# Mutating a nanobody against a DUF4375 protein

The target is a DUF4375 domain-containing protein from a Paenibacillus species.

Target sequence: MELTLNKRKHLLLDYINMNLPSEARAIFEQHVQNDQAAIQVYWQWKGLTLEAYMLMINGIHPVSDAGYSLGKRWDSFVRYATKEKQEMREAYRISYEEKEHWPEEDRFLTEYCEHFIEEAHRHFLESEAEGA

Starting nanobody, numbered sequentially: DVQLVESGGGLVQPGGSLRLSCAASGDYSDNERSGWYRQAPGKQRELVATIDNDGITNYADSVKGRFTISRDNAKNTVYLQMNSLRPEDTAVYYCNAIIRKIPLWMELYWGQGTLVTVSS

None of these binders has been made or tested; all structures and binding effects are predictions.

## R33Y

What does tyrosine do in place of Arg33 in the binder's CDR1?

Prediction: Binding is expected to stay about level, so the parent sequence is kept. Tyrosine gives up the salt bridge to target Glu126 but still touches it, suggesting that this charge pair is dispensable.

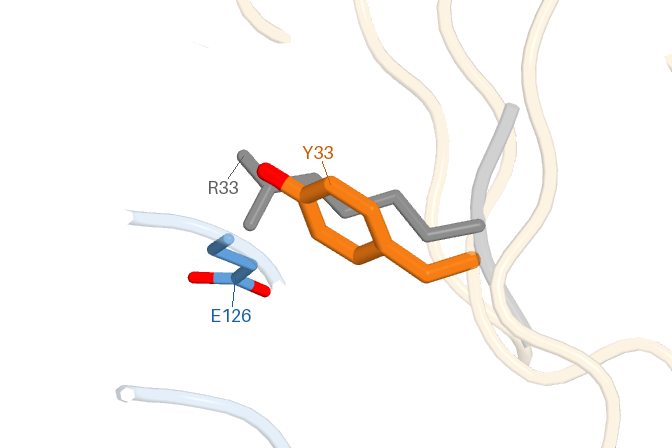
R33Y beside target Glu126, with the old side chain gray, the new one orange and the target blue. Throughout, dashed lines are the polar contacts of just the one model drawn; the text counts only contacts that most of the models share.

## W105F

How does a smaller aromatic fare at Trp105 in the binder's CDR3?

Prediction: W105F is expected to enhance affinity and joins the parent sequence. Phenylalanine keeps the contacts with target Val78, Arg79 and His121, and trades Arg89 for Asp75. The smaller ring may fit more comfortably among these helical residues.

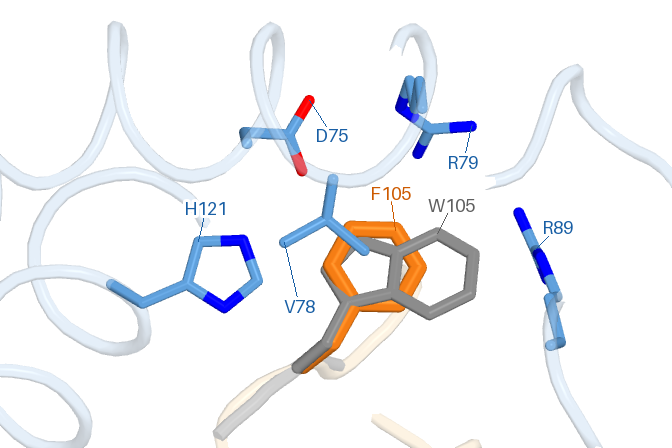
W105F with target Asp75, Val78, Arg79, Arg89 and His121.

## R33Y and M106L

What if R33Y accompanies a branched side chain at CDR3 position 106?

Prediction: This variant underperforms in silico and is dropped. Leucine still touches target His121 and Arg122 and reaches Leu125, but loses Glu118 and the backbone hydrogen bond to His121. Since R33Y alone changes little, M106L is the likelier cause.

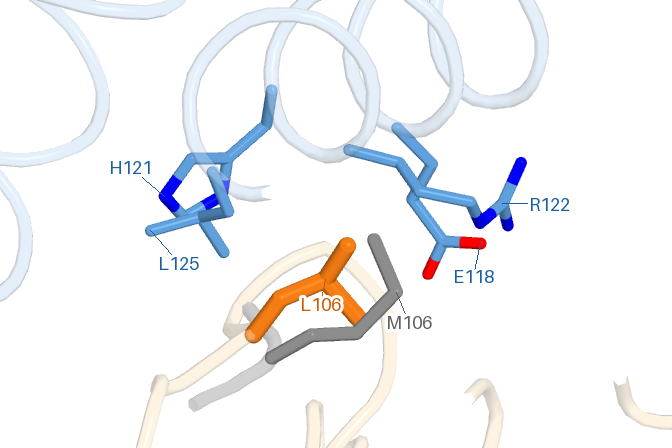
M106L with target Glu118, His121, Arg122 and Leu125.

## R33Y and K101L

What if R33Y instead comes with leucine at CDR3 position 101?

Prediction: Little change in affinity is expected, and the parent sequence stands. Leucine rests against target Arg89, which lysine only grazes, and tyrosine hydrogen-bonds to target Glu130. Lost contacts elsewhere, including that of binder Leu104 with target Tyr96, may offset these gains.

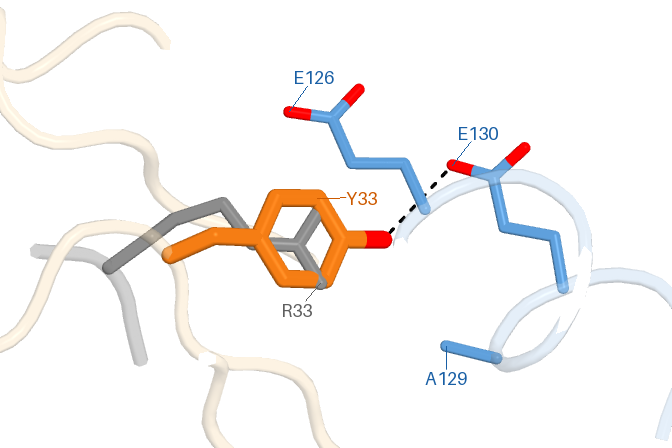
R33Y with target Glu126, Ala129 and Glu130.

## L104I and L108R

What happens when two CDR3 leucines become isoleucine and arginine?

Prediction: The pair is expected to hurt and is discarded. Isoleucine stays against target Trp74, Tyr96 and Glu114, while arginine leaves target Ala129 for Leu125 and a salt bridge with Glu128. Binder Phe105, however, loses target Asp75 and Arg79, which may outweigh the new interactions.

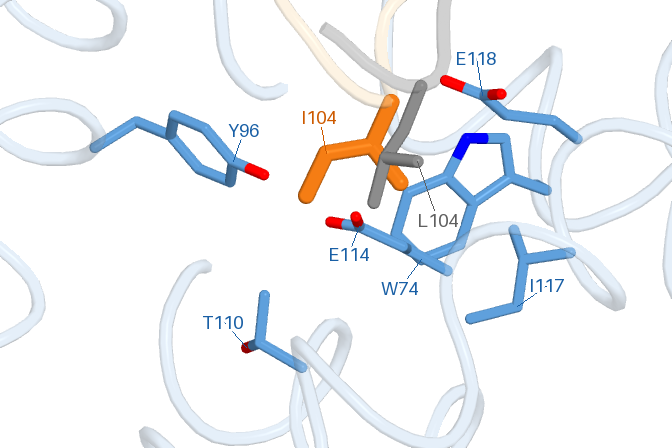
L104I with target Trp74, Tyr96, Glu114 and Glu118.

## I102Q

How does a polar amide compare with Ile102 in CDR3?

Prediction: I102Q is predicted to diminish binding, so isoleucine stays. Glutamine retains target Arg89 but loses Arg93. A nonpolar side chain of moderate size probably better suits the hydrocarbon stems of these arginines.

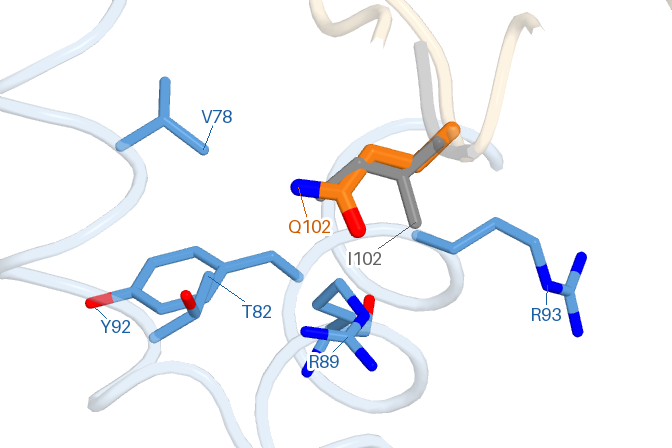
I102Q near target Arg89, Tyr92 and Arg93.

## L108Y

What does an aromatic ring do at binder position 108?

Prediction: This variant is expected to be a much weaker binder and is set aside. Tyrosine touches target Ala129 as leucine does, but binder Tyr37 loses target Glu130 and binder Ile98 loses target Leu125. The rigid ring may displace its neighbours, though the contacts hardly explain so large a drop.

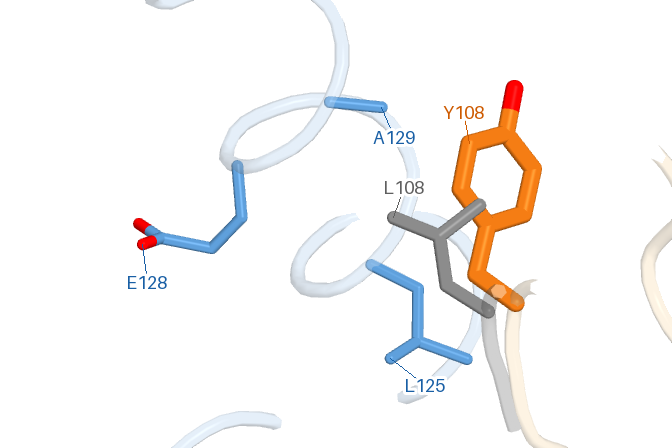
L108Y with target Leu125, Glu128 and Ala129.

## I102Q and E107L

What if I102Q is combined with removing the charge of Glu107 in CDR3?

Prediction: The combination is expected to reduce affinity sharply and is rejected. Glutamine now touches only target Arg93, and leucine cannot form glutamate's salt bridges to target Arg79 and Arg89. The decline exceeds that of I102Q alone, suggesting that these bridges matter.

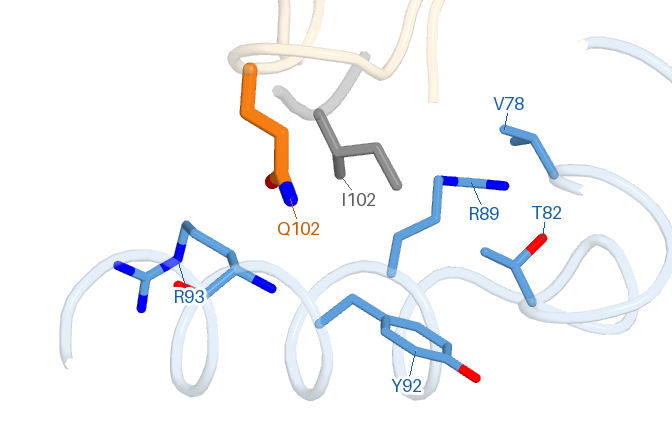
I102Q with target Val78, Thr82, Arg89, Tyr92 and Arg93.

## P103L

How does CDR3 respond to leucine in place of Pro103?

Prediction: P103L is expected to hurt, so proline remains. Leucine keeps target Tyr96 but loses Arg93. Binder Ile102, Leu104 and Met106 also shed interactions, as though proline holds the loop in shape.

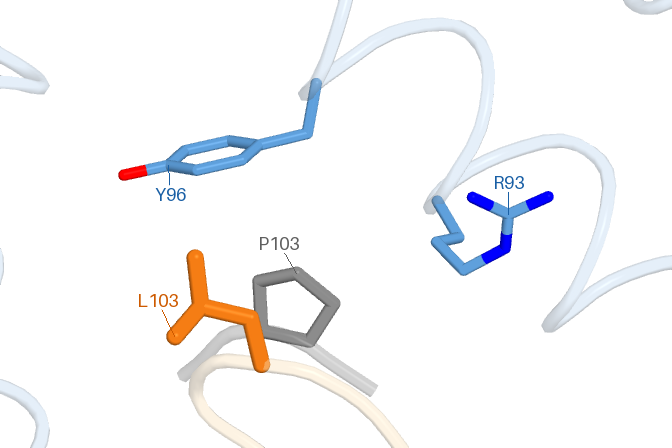
P103L with target Arg93 and Tyr96.

## P103I

What about isoleucine at the same position?

Prediction: It also underperforms in silico and is dropped. Target Tyr96 stays in contact, but Arg93 slips away, and binder Met106 again loses its backbone hydrogen bond to target His121. Hydrophobic bulk seems a poor substitute for proline's constrained backbone.

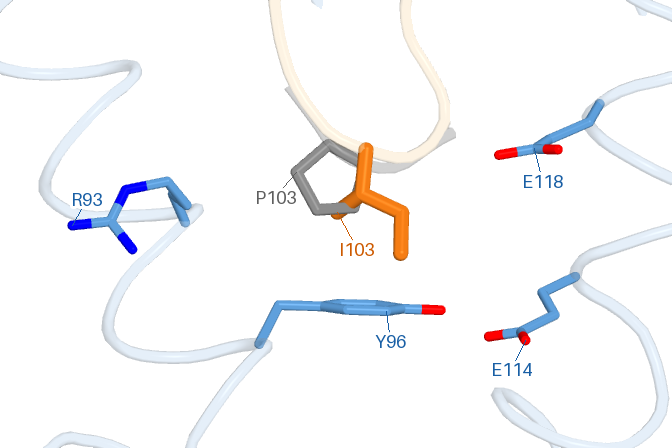
P103I with target Arg93, Tyr96, Glu114 and Glu118.

## I102S

What does a small, polar serine do at binder position 102?

Prediction: I102S is expected to reduce affinity and is not kept. Isoleucine lies against target Arg89 and Arg93, whereas serine makes no lasting contact, presumably for want of reach and nonpolar surface.

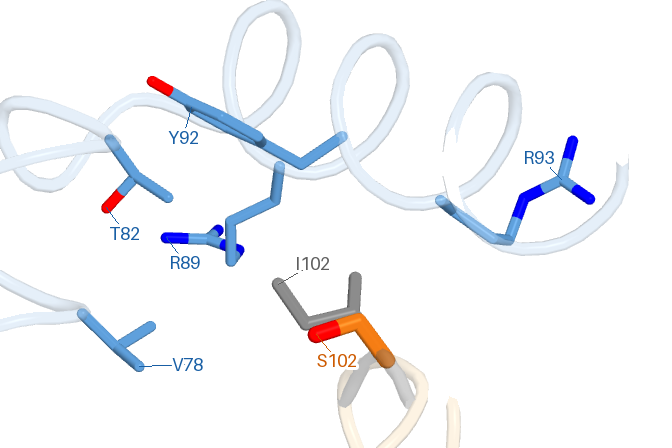
I102S near target Arg89, Tyr92 and Arg93.

## R33Q and L104W

How does glutamine in CDR1 combine with tryptophan in CDR3?

Prediction: The variant is predicted to diminish binding greatly and is discarded. Glutamine hydrogen-bonds to target Glu126. Tryptophan keeps target Trp74 and Tyr96 but exchanges Glu114 and Glu118 for Val78 and Tyr92, and binder Met106 loses its backbone hydrogen bond. The bulky ring may distort the loop, although either mutation could be responsible.

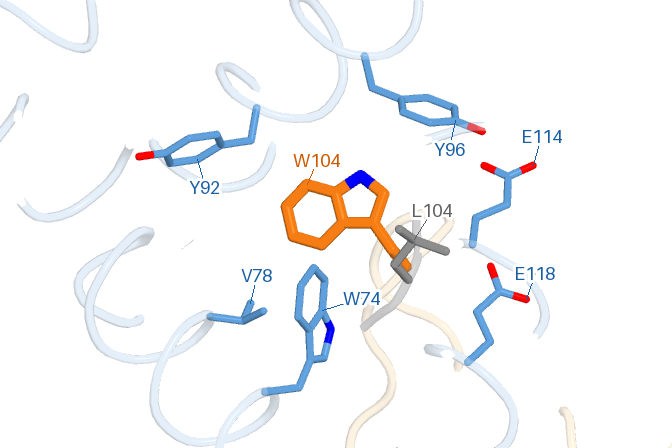
L104W with target Trp74, Val78, Tyr92, Tyr96, Glu114 and Glu118.

## I98V and L108M

What follows from shortening Ile98 and lengthening Leu108 in CDR3?

Prediction: The variant roughly ties in silico, leaving the parent sequence unchanged. Valine loses target Leu125, while methionine reaches Leu125 and Glu126 as well as Ala129. The effects may cancel.

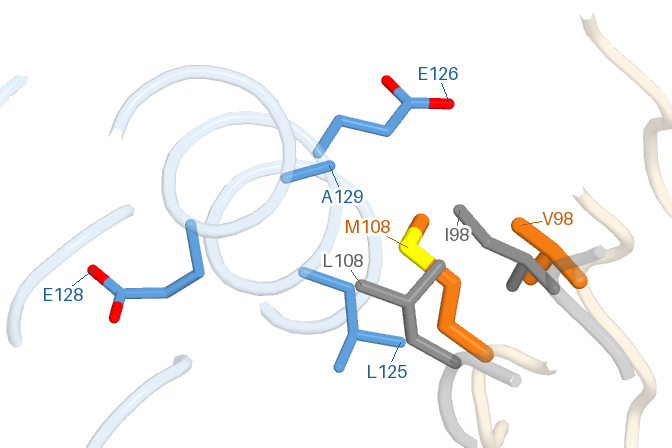
L108M and I98V with target Leu125, Glu126, Glu128 and Ala129.

## I102W and L108F

What if binder positions 102 and 108 both become aromatic?

Prediction: This is expected to be a far weaker binder, and neither mutation is kept. Tryptophan adds target Val78 and Thr82, and phenylalanine adds target Leu125 and Glu126. Yet binder Ile98, Pro103 and Met106 lose contacts, so the rings may crowd out existing packing.

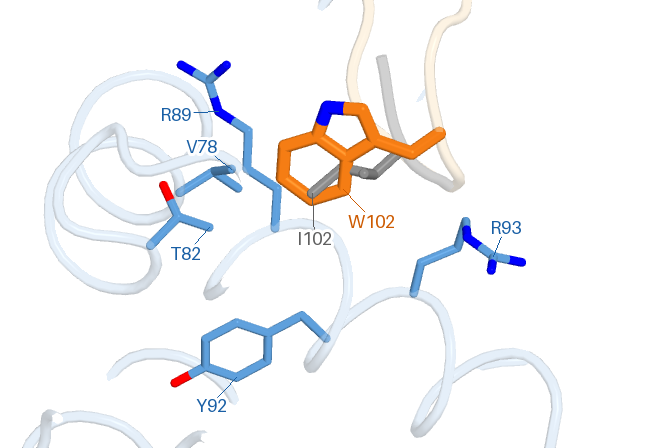
I102W with target Val78, Thr82, Arg89, Tyr92 and Arg93.

## N96V and I102L

How do valine and leucine fare at these CDR3 positions?

Prediction: Affinity is expected to be similar, and the parent sequence holds. Binder Asn96 only brushes target Ala129, and valine finds no stable partner. Leucine keeps target Arg89 and swaps Arg93 for Tyr92, suggesting that a similarly sized aliphatic residue is tolerated.

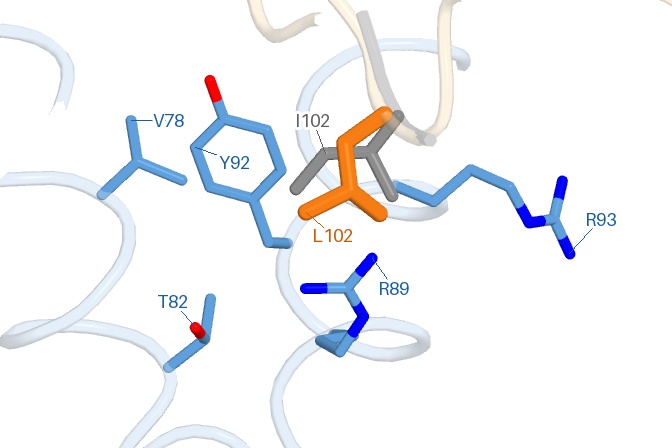
I102L near target Arg89, Tyr92 and Arg93.

## R33K and L108M

What if L108M is paired with lysine in CDR1?

Prediction: The pair is predicted to boost binding and enters the parent sequence. Lysine forms a salt bridge to target Glu126, which arginine lacks in the W105F parent. Methionine again spans target Leu125, Glu126 and Ala129, though binder Ile98 loses Leu125. The binder's framework also gains contacts with target Gly131 and Ala132. Neither mutation is tried alone, so the credit cannot be divided.

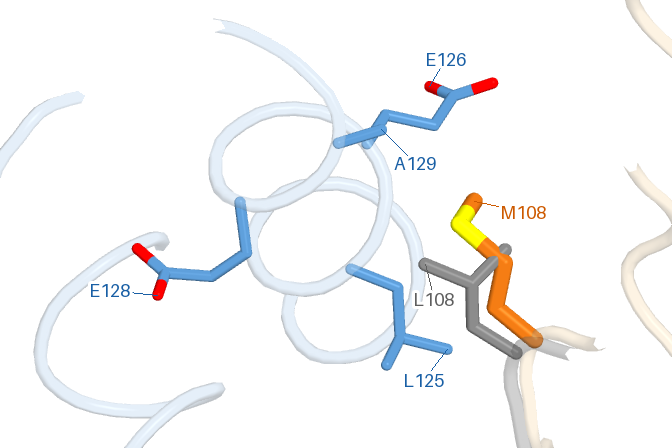
L108M with target Leu125, Glu126, Glu128 and Ala129.

## What this target wants from a binder

The best design carries R33K, W105F and L108M. It far outperforms the start in silico, with a confidently predicted interface.

Final sequence: DVQLVESGGGLVQPGGSLRLSCAASGDYSDNEKSGWYRQAPGKQRELVATIDNDGITNYADSVKGRFTISRDNAKNTVYLQMNSLRPEDTAVYYCNAIIRKIPLFMEMYWGQGTLVTVSS

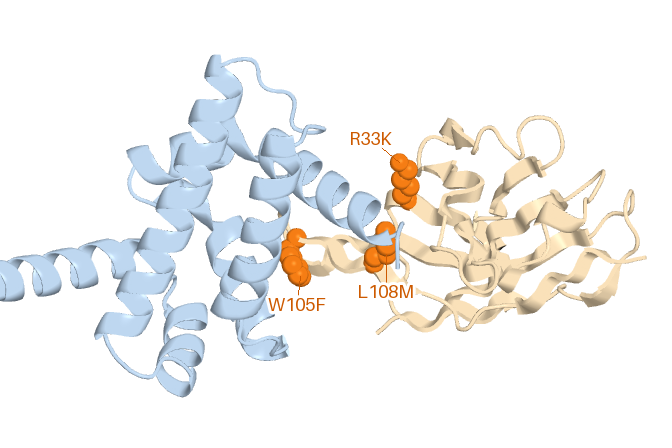
The final complex, with the target pale blue, the binder pale orange and the R33K, W105F and L108M side chains as orange spheres.

The predictions favor an interface carried by CDR3. Its core has a medium aliphatic residue at 102 against target Arg89, proline at 103 against target Arg93 and Tyr96, leucine at 104 beside target Trp74, phenylalanine at 105 against target Val78, and methionine at 106 beside target His121.

Around that core, they favor complementary charges: binder Glu107 facing target Arg79 and Arg89, and binder Lys33 facing target Glu126, the latter together with flexible methionine at binder position 108.

They disfavor polar residues at 102, replacing binder Pro103 or Glu107 with aliphatic residues, and the variants with bulky rings at 102, 104 or 108. Added contacts appear to offer little when they disturb those the loop already makes.